A helical minibinder against a TetR/AcrR family regulator

The starting design is a 66-residue minibinder whose two helices lie against a TetR/AcrR family transcriptional regulator from Pseudonocardiales. All structures and binding outcomes described here come from a predictive model, and none has been measured.

Target sequence, possibly one domain of the protein: MPTTTSRREHARRSRREEYSESTRTALVASALELFAESGYAETSLDAIASASRVTKGALYHHFPGGKKALFTACFDQIEDEVHDRLVHQAALADGSPWEMARASLRTFLDICLEPTYRRIVWQEGPHVLGFAQWWDCEERHALVLLRAMLAKLMDGGDIERLPLEPLARTISGALAGAATAIGLADDPAAVRADFEQVIARLLFGLRPGESS

Starting binder sequence: SLEGLSPEGRERERRRLRNEYHAQALIEIWDAVEEARRRGAKLTSEDIDAIQAGYMREFERKAAKL

Co-folded model of the target and the binder:
């Protein structure tokens, strides 16, 4: 049986891990809600700390970069949740890798209609982070899924083999173009439908068997 | 390396770790989809959720040490 000292060490370590991640999670959740509701400029660190029931000192311990660092964490959390949803829906598509890729495209474009995603990632993101940092963050998240999906499509013969990195970056750019347009549109649903048509046609052009 | 990280360096390392675990989960899910397809089966939503949650728990455990 474990000794009392061993059980105490285990419990202490678990509580410390819980506190650290629980506090960070609470800060990000409160910040995300306030940023989505009120916008970046109108949200104060005092409001976030109060909503999270932590001190401003504890907030700065987790996020020394302050409000911008918190916004970046919200951005990253949304992007991670989006990627999980895309992978989940693609895995359930019950089809070939090509059909999984098409399901991912449809799911992504539907997510581009969601108010919080539009506001944080596409409307506020470039302004708050500046273009260089915003693009670096967005591209890094997008390339995780795109590299994996395109490699599978090429290895399986569903698309022509092309240099992976330029292909992934090109498709990432096309998707970012669609998301930006949808995010800023007066009629997002109509813009989404048009972009689905165009992007699907471009992707179809990658399929083999169109030669002689 | 055991070089001390600045607060910004710790956040960059946290983001790097999160992306790494996210990519590992993706690879495992896609491998599982391919294996299930070879057997004439398919993954359930619960199977996929379990893989994703497992990698997120590992990430959170490692991140708590930063």
């Amino acid at each position: 049986m474990p000794t009392t000292t061993s059980r105490r060490e285990h419990a202490r370590r678990s509580r410390r891990e819980e506190y650290s991640e629980s506090t960070r999670t609470a800060l990000v959740a409160s910040a995300l809600e306030l940023f989505a509701e009120s916008g970046y400029a109108e949200t104060s660190l005092d409001a976030i700390a109060s909503a999270s029931r932590v001190t401003k000192g504890a907030l700065y311990h987790h996020f020394p970069g302050g409000k911008k660092a918190l916004f970046t964490a919200c951005f990253d959390q949304i992007e991670d949740e989006v990627h999980d949803r895309l992978v989940h829906q693609a895995a359930l598509a019950d089809g070939s890798p090509w059909e999984m890729a098409r399901a991912s495209l449809r799911t992504f474009l539907d997510i581009c209609l969601e108010p919080t995603y539009r506001r944080i990632v596409w409307q506020e993101g470039p302004h708050v982070l500046g273009f260089a940092q915003w693009w670096d963050c967005e591209e890094r998240h997008a390339l995780v899924l795109l590299r994996a999906m395109l490699a599978k499509l090429m290895d399986g013969g569903d698309i022509e083999r092309l240099p992976l990195e330029p292909l992934a970056r090109t498709i990432s750019g096309a998707l970012a173009g669609a998301a930006t347009a949808i995010g800023l549109a007066d009629d997002p649903a109509a813009v989404r439908a048009d972009f689905e048509q165009v992007i699907a046609r471009l992707l179809f052009g990658l399929r083999p068997g169109e030669s002689s | 390396s055991l070089e001390g990280l600045s607060p910004e360096g710790r956040e960059r390392e946290r983001r790097r770790l999160r992306n790494e675990y996210h990519a590992q989960a993706l690879i495992e899910i896609w491998d599982a989809v391919e294996e299930a397809r070879r057997r004439g089966a398919k993954l359930t939503s619960e199977d996929i959720d379990a893989i994703q949650a497992g990698y997120m728990r590992e990430f959170e455990r490692k991140a708590a040490k930063l």

The binder's first helix runs along the target, with charged residues near both ends and Leu26 and Trp30 against a largely nonpolar patch that includes target Val87, Met100, Leu145 and Met149. Its second helix meets the target from Asp84 to Leu92. Each round alters the binder and is judged against the best design so far.

The first round makes Phe59Leu, at a second-helix position with no lasting target contact. Predicted affinity rises, and the change is kept. Leu59 makes no steady contact either. Elsewhere, binder Trp30 gains target Ala148 and binder Ala64 reaches target Glu21, so the benefit may be indirect.

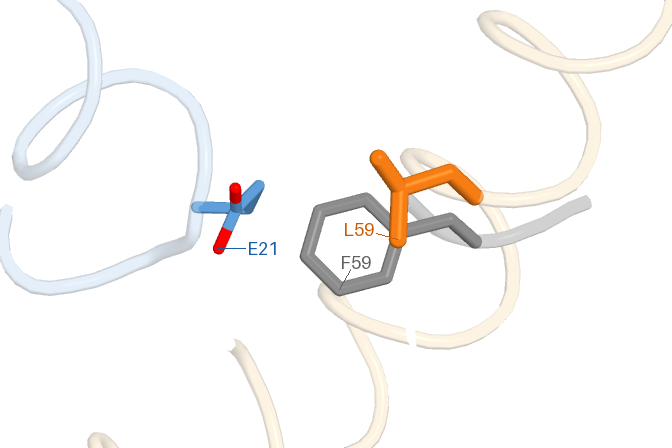
Phe59Leu with target Glu21, showing the old side chain in gray, the new one in orange and the target in blue. The close-ups each come from a single predicted structure, whose polar contacts are dashed; the text counts only contacts that most of the models share.

Ser45Ala replaces a second-helix serine that hydrogen-bonds to target His88. Computed binding goes down, and serine stays. Alanine only grazes target His88 and Leu92, and the missing hydroxyl probably accounts for the loss.

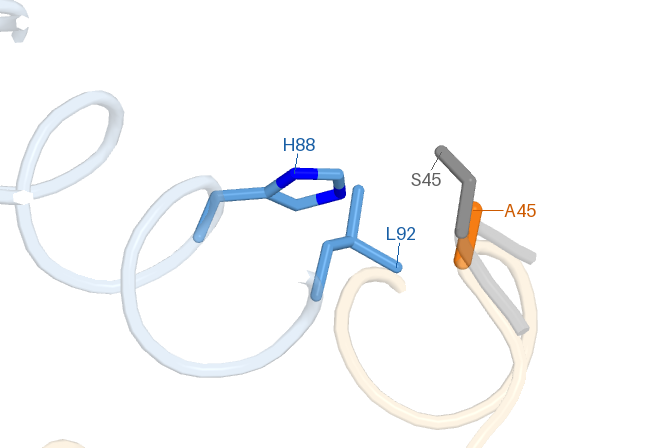
Ser45Ala beside target His88 and Leu92.

Ala23Glu lengthens a first-helix residue that just brushes target Val144. The design is superior by the score and is carried forward. Glutamate rests against Val144, suggesting that its methylene groups cover surface that alanine could hardly reach.

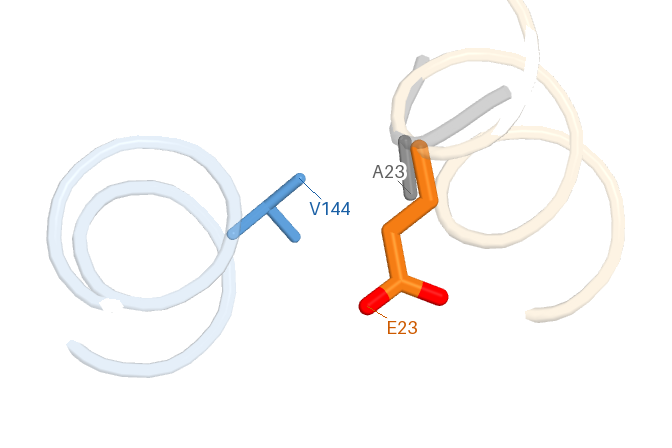
Ala23Glu beside target Val144.

Next comes Arg57Lys, where the second-helix arginine has no steady partner on the target. The change is predicted to be neutral and is not kept. Lysine preserves the charge and likewise stays clear of the interface.

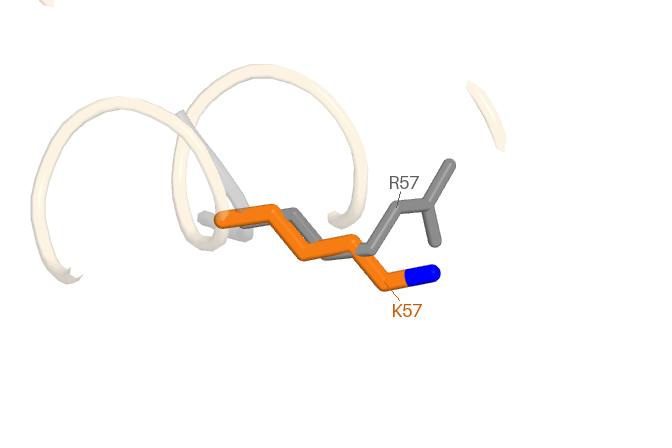
Arg57Lys, with no target residue near enough to draw.

One round combines Arg15Phe and Ser45Tyr. The first-helix arginine forms a salt bridge with target Asp76 while lying near the like-charged target Arg140, and the serine bonds to target His88. Predicted affinity falls sharply, and both are discarded. Phe15 lies against target Asp76, Arg140 and His141, and Tyr45 touches His88 without bonding. Either lost polar interaction, or the added bulk, could be responsible.

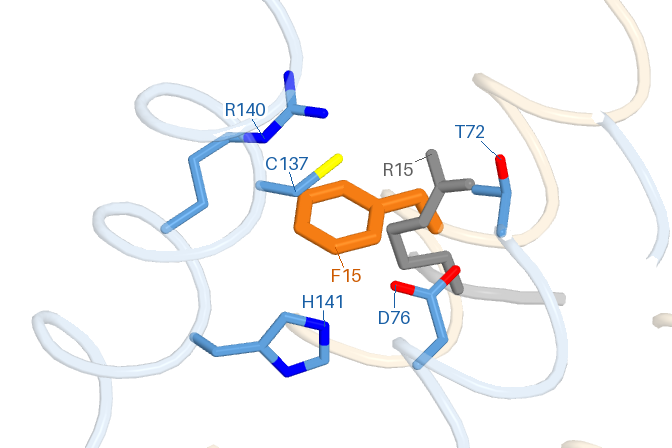
Arg15Phe among target Asp76, Arg140 and His141.

Leu26Lys alters a first-helix leucine seated against target Val87, Leu145 and Ala148. By the model, this design is much less likely to bind, so leucine remains. Lysine keeps Val87 but turns toward target His83 and Val144 and hydrogen-bonds to His141. That bond apparently cannot repay the cost of bringing a charge into a nonpolar patch and giving up Leu145 and Ala148.

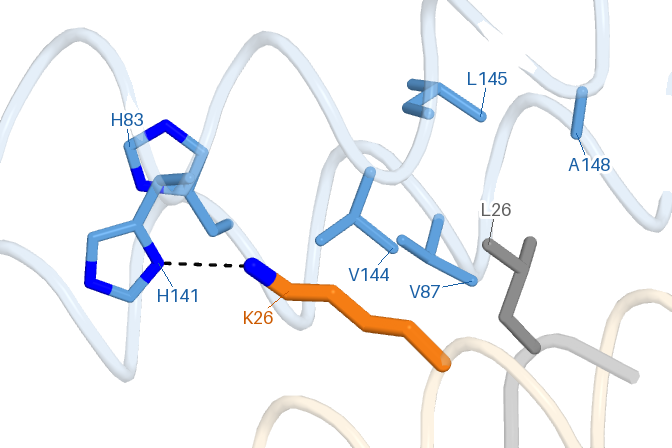
Leu26Lys with target His83, Val87, His141, Val144, Leu145 and Ala148.

Asn19Trp and Trp30Val come together on the first helix. Asn19 lightly touches target Arg140 and His141, while Trp30 contacts target Met100, Ala148, Met149 and Lys152. The pair is inferior by the score and is dropped. Trp19 leans on Arg140, but Val30 holds no steady contact. Losing the large ring at position 30 is a plausible cause, though neither change is tested alone.

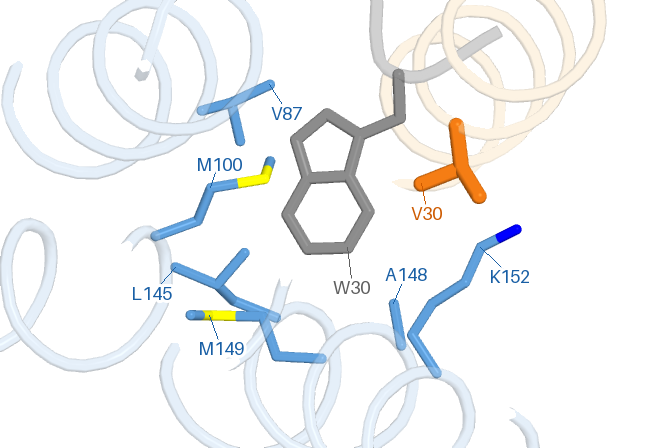
Trp30Val with target Met100, Ala148, Met149 and Lys152.

Ile48Ala shortens a second-helix side chain nestled against target His88, Ala91 and Leu92. It is predicted to be strongly deleterious and is rejected. Alanine retains only a faint contact with His88, presumably leaving a gap where the branched hydrocarbon fitted.

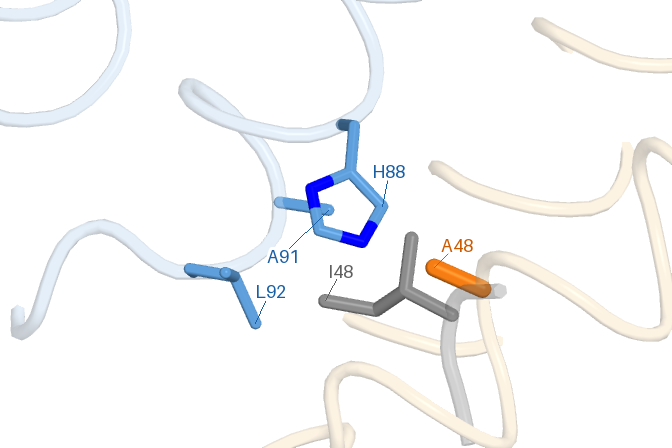
Ile48Ala with target His88, Ala91 and Leu92.

In the loop between the binder's helices, Lys42Val replaces a lysine lying against target Asp94. Computed binding goes down, and lysine is retained. Valine scarcely reaches Asp94, and a long, positive side chain probably suits this acidic neighbor better.

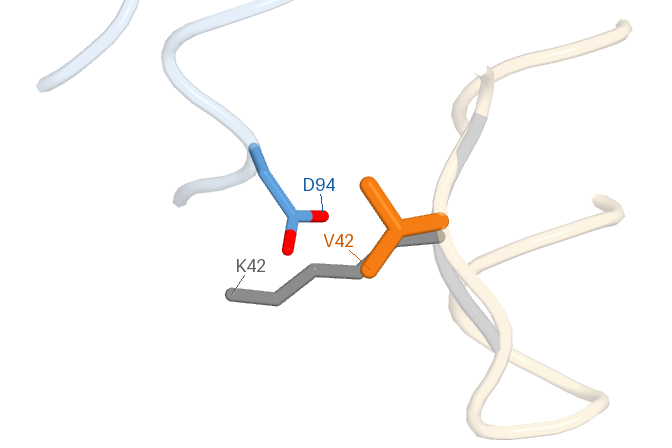
Lys42Val beside target Asp94.

Near the start of the first helix, Glu8Tyr replaces a residue that skims target Pro64. Predicted affinity is essentially unchanged, and the change is left out. Tyrosine finds no lasting partner, consistent with a peripheral position.

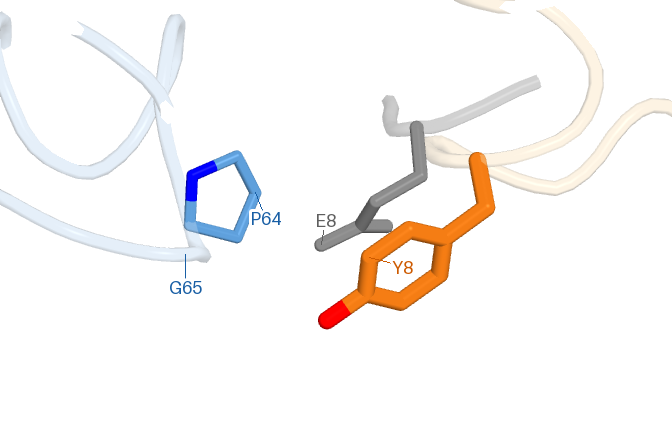
Glu8Tyr near target Pro64 and Gly65.

Ser45Glu returns to the serine bonded to target His88. The result is far inferior by the score, and serine again stays. Glutamate touches His88 but makes no hydrogen bond. Every replacement tried here has lost that bond, which suggests a need for a short polar group of the right reach.

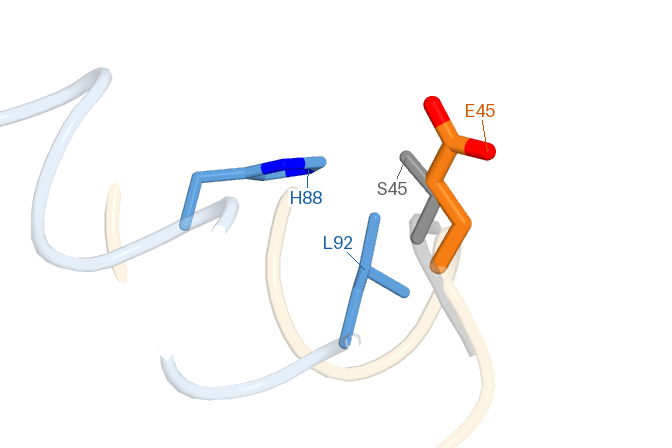
Ser45Glu beside target His88 and Leu92.

Ser45Ala is then paired with Asp49Ala, replacing both second-helix residues that hydrogen-bond to target His88. The design is less likely to bind, by the model, and is set aside. Ala45 settles against target Leu92, and Ala49 hardly meets His88. Ser45Ala alone also lowers predicted binding, so the contribution of Asp49 remains unclear.

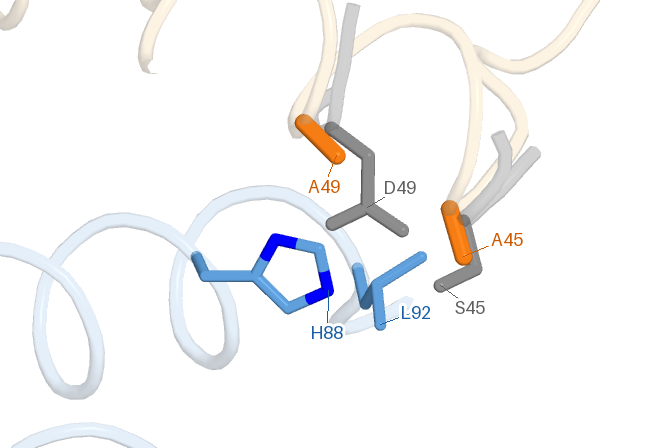
Ser45Ala and Asp49Ala with target His88 and Leu92.

Gln52Tyr changes a second-helix glutamine that rests on target Asp84 and hydrogen-bonds to its backbone. Computed binding drops steeply, and the change is not adopted. The model cannot place this binder reliably, so there are no trustworthy contacts to explain the result.

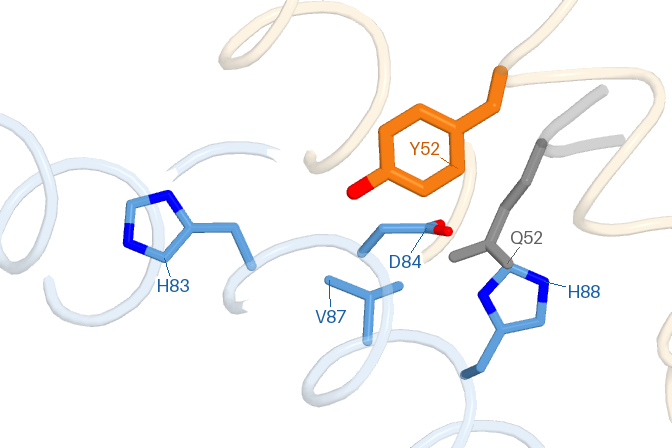
Gln52Tyr with target His83, Asp84, Val87 and His88.

The following round joins Gln52Tyr with Ile29His. Gln52 again starts on target Asp84, and Ile29, on the first helix, lies against target Val87. Predicted affinity rises, and both changes enter the best design so far. The binder shifts: Tyr52 hydrogen-bonds to Asp84 and covers Val87, while His29 only skirts Val87 and target Ala91. Binder His22 gains a hydrogen bond to target His83, and binder Glu23 reaches target Arg147. Since tyrosine fares badly with Ile29 present, histidine may make room for its ring over Val87. Ile29His is not tested alone.

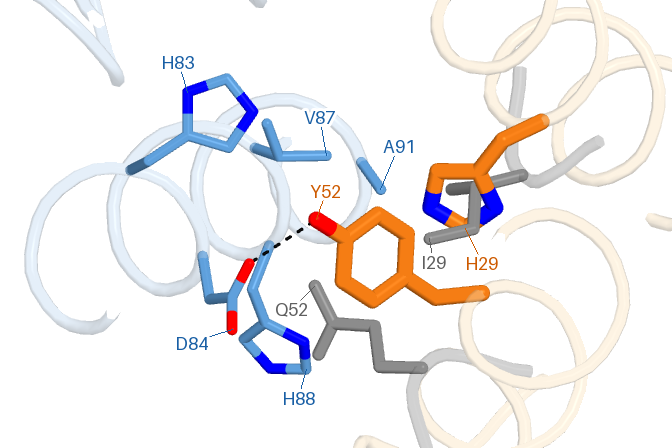
Gln52Tyr and Ile29His with target Asp84, Val87 and Ala91.

Trp30Phe is tried in this new pose, where the tryptophan hydrogen-bonds to the backbone of target Val87 and sits among Val87, Ala90, Ala91, Met100, Leu145, Ala148, Met149 and Lys152. Computed binding holds about level, and tryptophan stays. Phenylalanine loses the bond, Ala148 and Met149 but keeps the rest. Aromatic bulk appears to matter more here than the hydrogen bond.

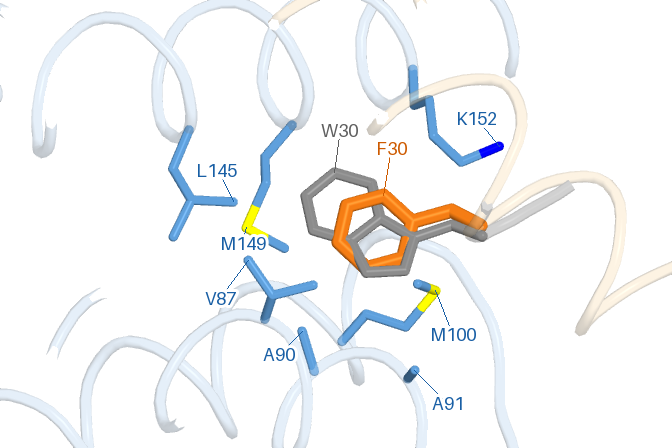
Trp30Phe among target Val87, Ala90, Ala91, Met100, Leu145 and Lys152.

Glu23Ile replaces a glutamate that now lies along target Val144, Arg147 and Ala148 and forms a salt bridge with Arg147. The change is predicted to be highly deleterious and is discarded. The binder moves, placing isoleucine against target His83, Val144 and Leu145. Without the salt bridge, the nonpolar side chain may draw the helix into a poorer position.

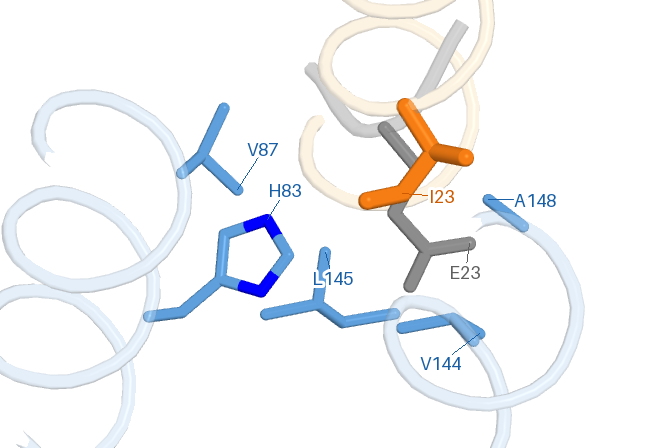
Glu23Ile with target His83, Val144 and Leu145, the old binder overlaid on the new pose.

Ile48Leu and Asp49Thr alter neighbors on the second helix. The isoleucine contacts target His88, Ala91 and Leu92, and the aspartate bonds to His88. Predicted affinity falls a long way, and neither is kept. The pose shifts, Leu48 holds only Leu92, and Thr49 makes glancing contact with His88 and Leu92. A loosened hold on His88 is a likely cause, but the two effects cannot be separated.

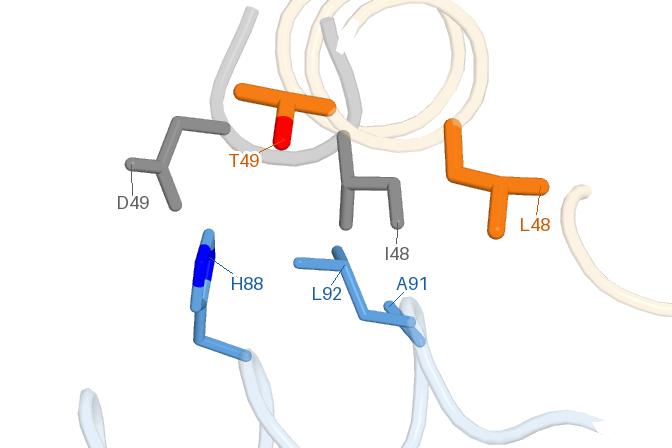
Ile48Leu and Asp49Thr with target His88, Ala91 and Leu92.

The best design overall carries Ala23Glu, Ile29His, Gln52Tyr and Phe59Leu. It is far superior to the start by the score, and its interface is modelled with confidence.

Its sequence is: SLEGLSPEGRERERRRLRNEYHEQALIEHWDAVEEARRRGAKLTSEDIDAIYAGYMRELERKAAKL

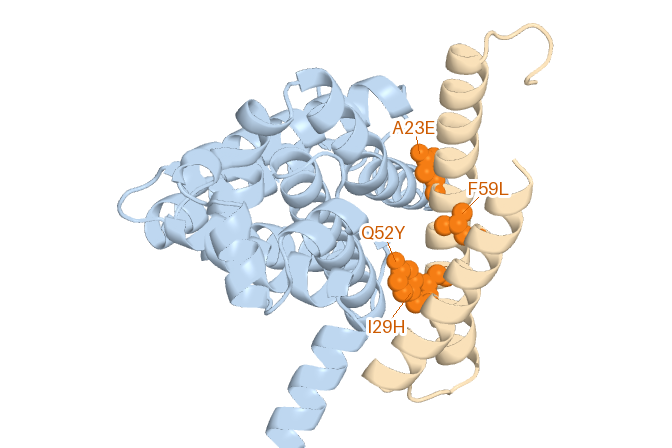
The final complex, with the target in pale blue, the binder in pale orange and side chains that differ from the start as orange spheres.

The predictions favor a nonpolar center on the binder: leucine at 26 against target Val87, Leu145 and Ala148, a large aromatic at 30 reaching target Met100, and isoleucine at 48 against target His88, Ala91 and Leu92. Around it they favor a small hydrogen-bonding serine at 45 for target His88, glutamate at 23 for target Val144 and Arg147, and lysine over valine at 42. Tyrosine at 52 suits target Asp84 and Val87, but is favored only alongside histidine at 29. Binder Asp49 also bonds to His88, and salt bridges join binder Arg15 to target Asp136, binder Asp31 and Glu34 to target Lys152, and binder Arg37 to target Asp94, though their individual worth is unknown. The predictions argue against a charge at 26, a small side chain at 48 and probably at 30, isoleucine at 23, and replacements at 45 that give up the bond to His88.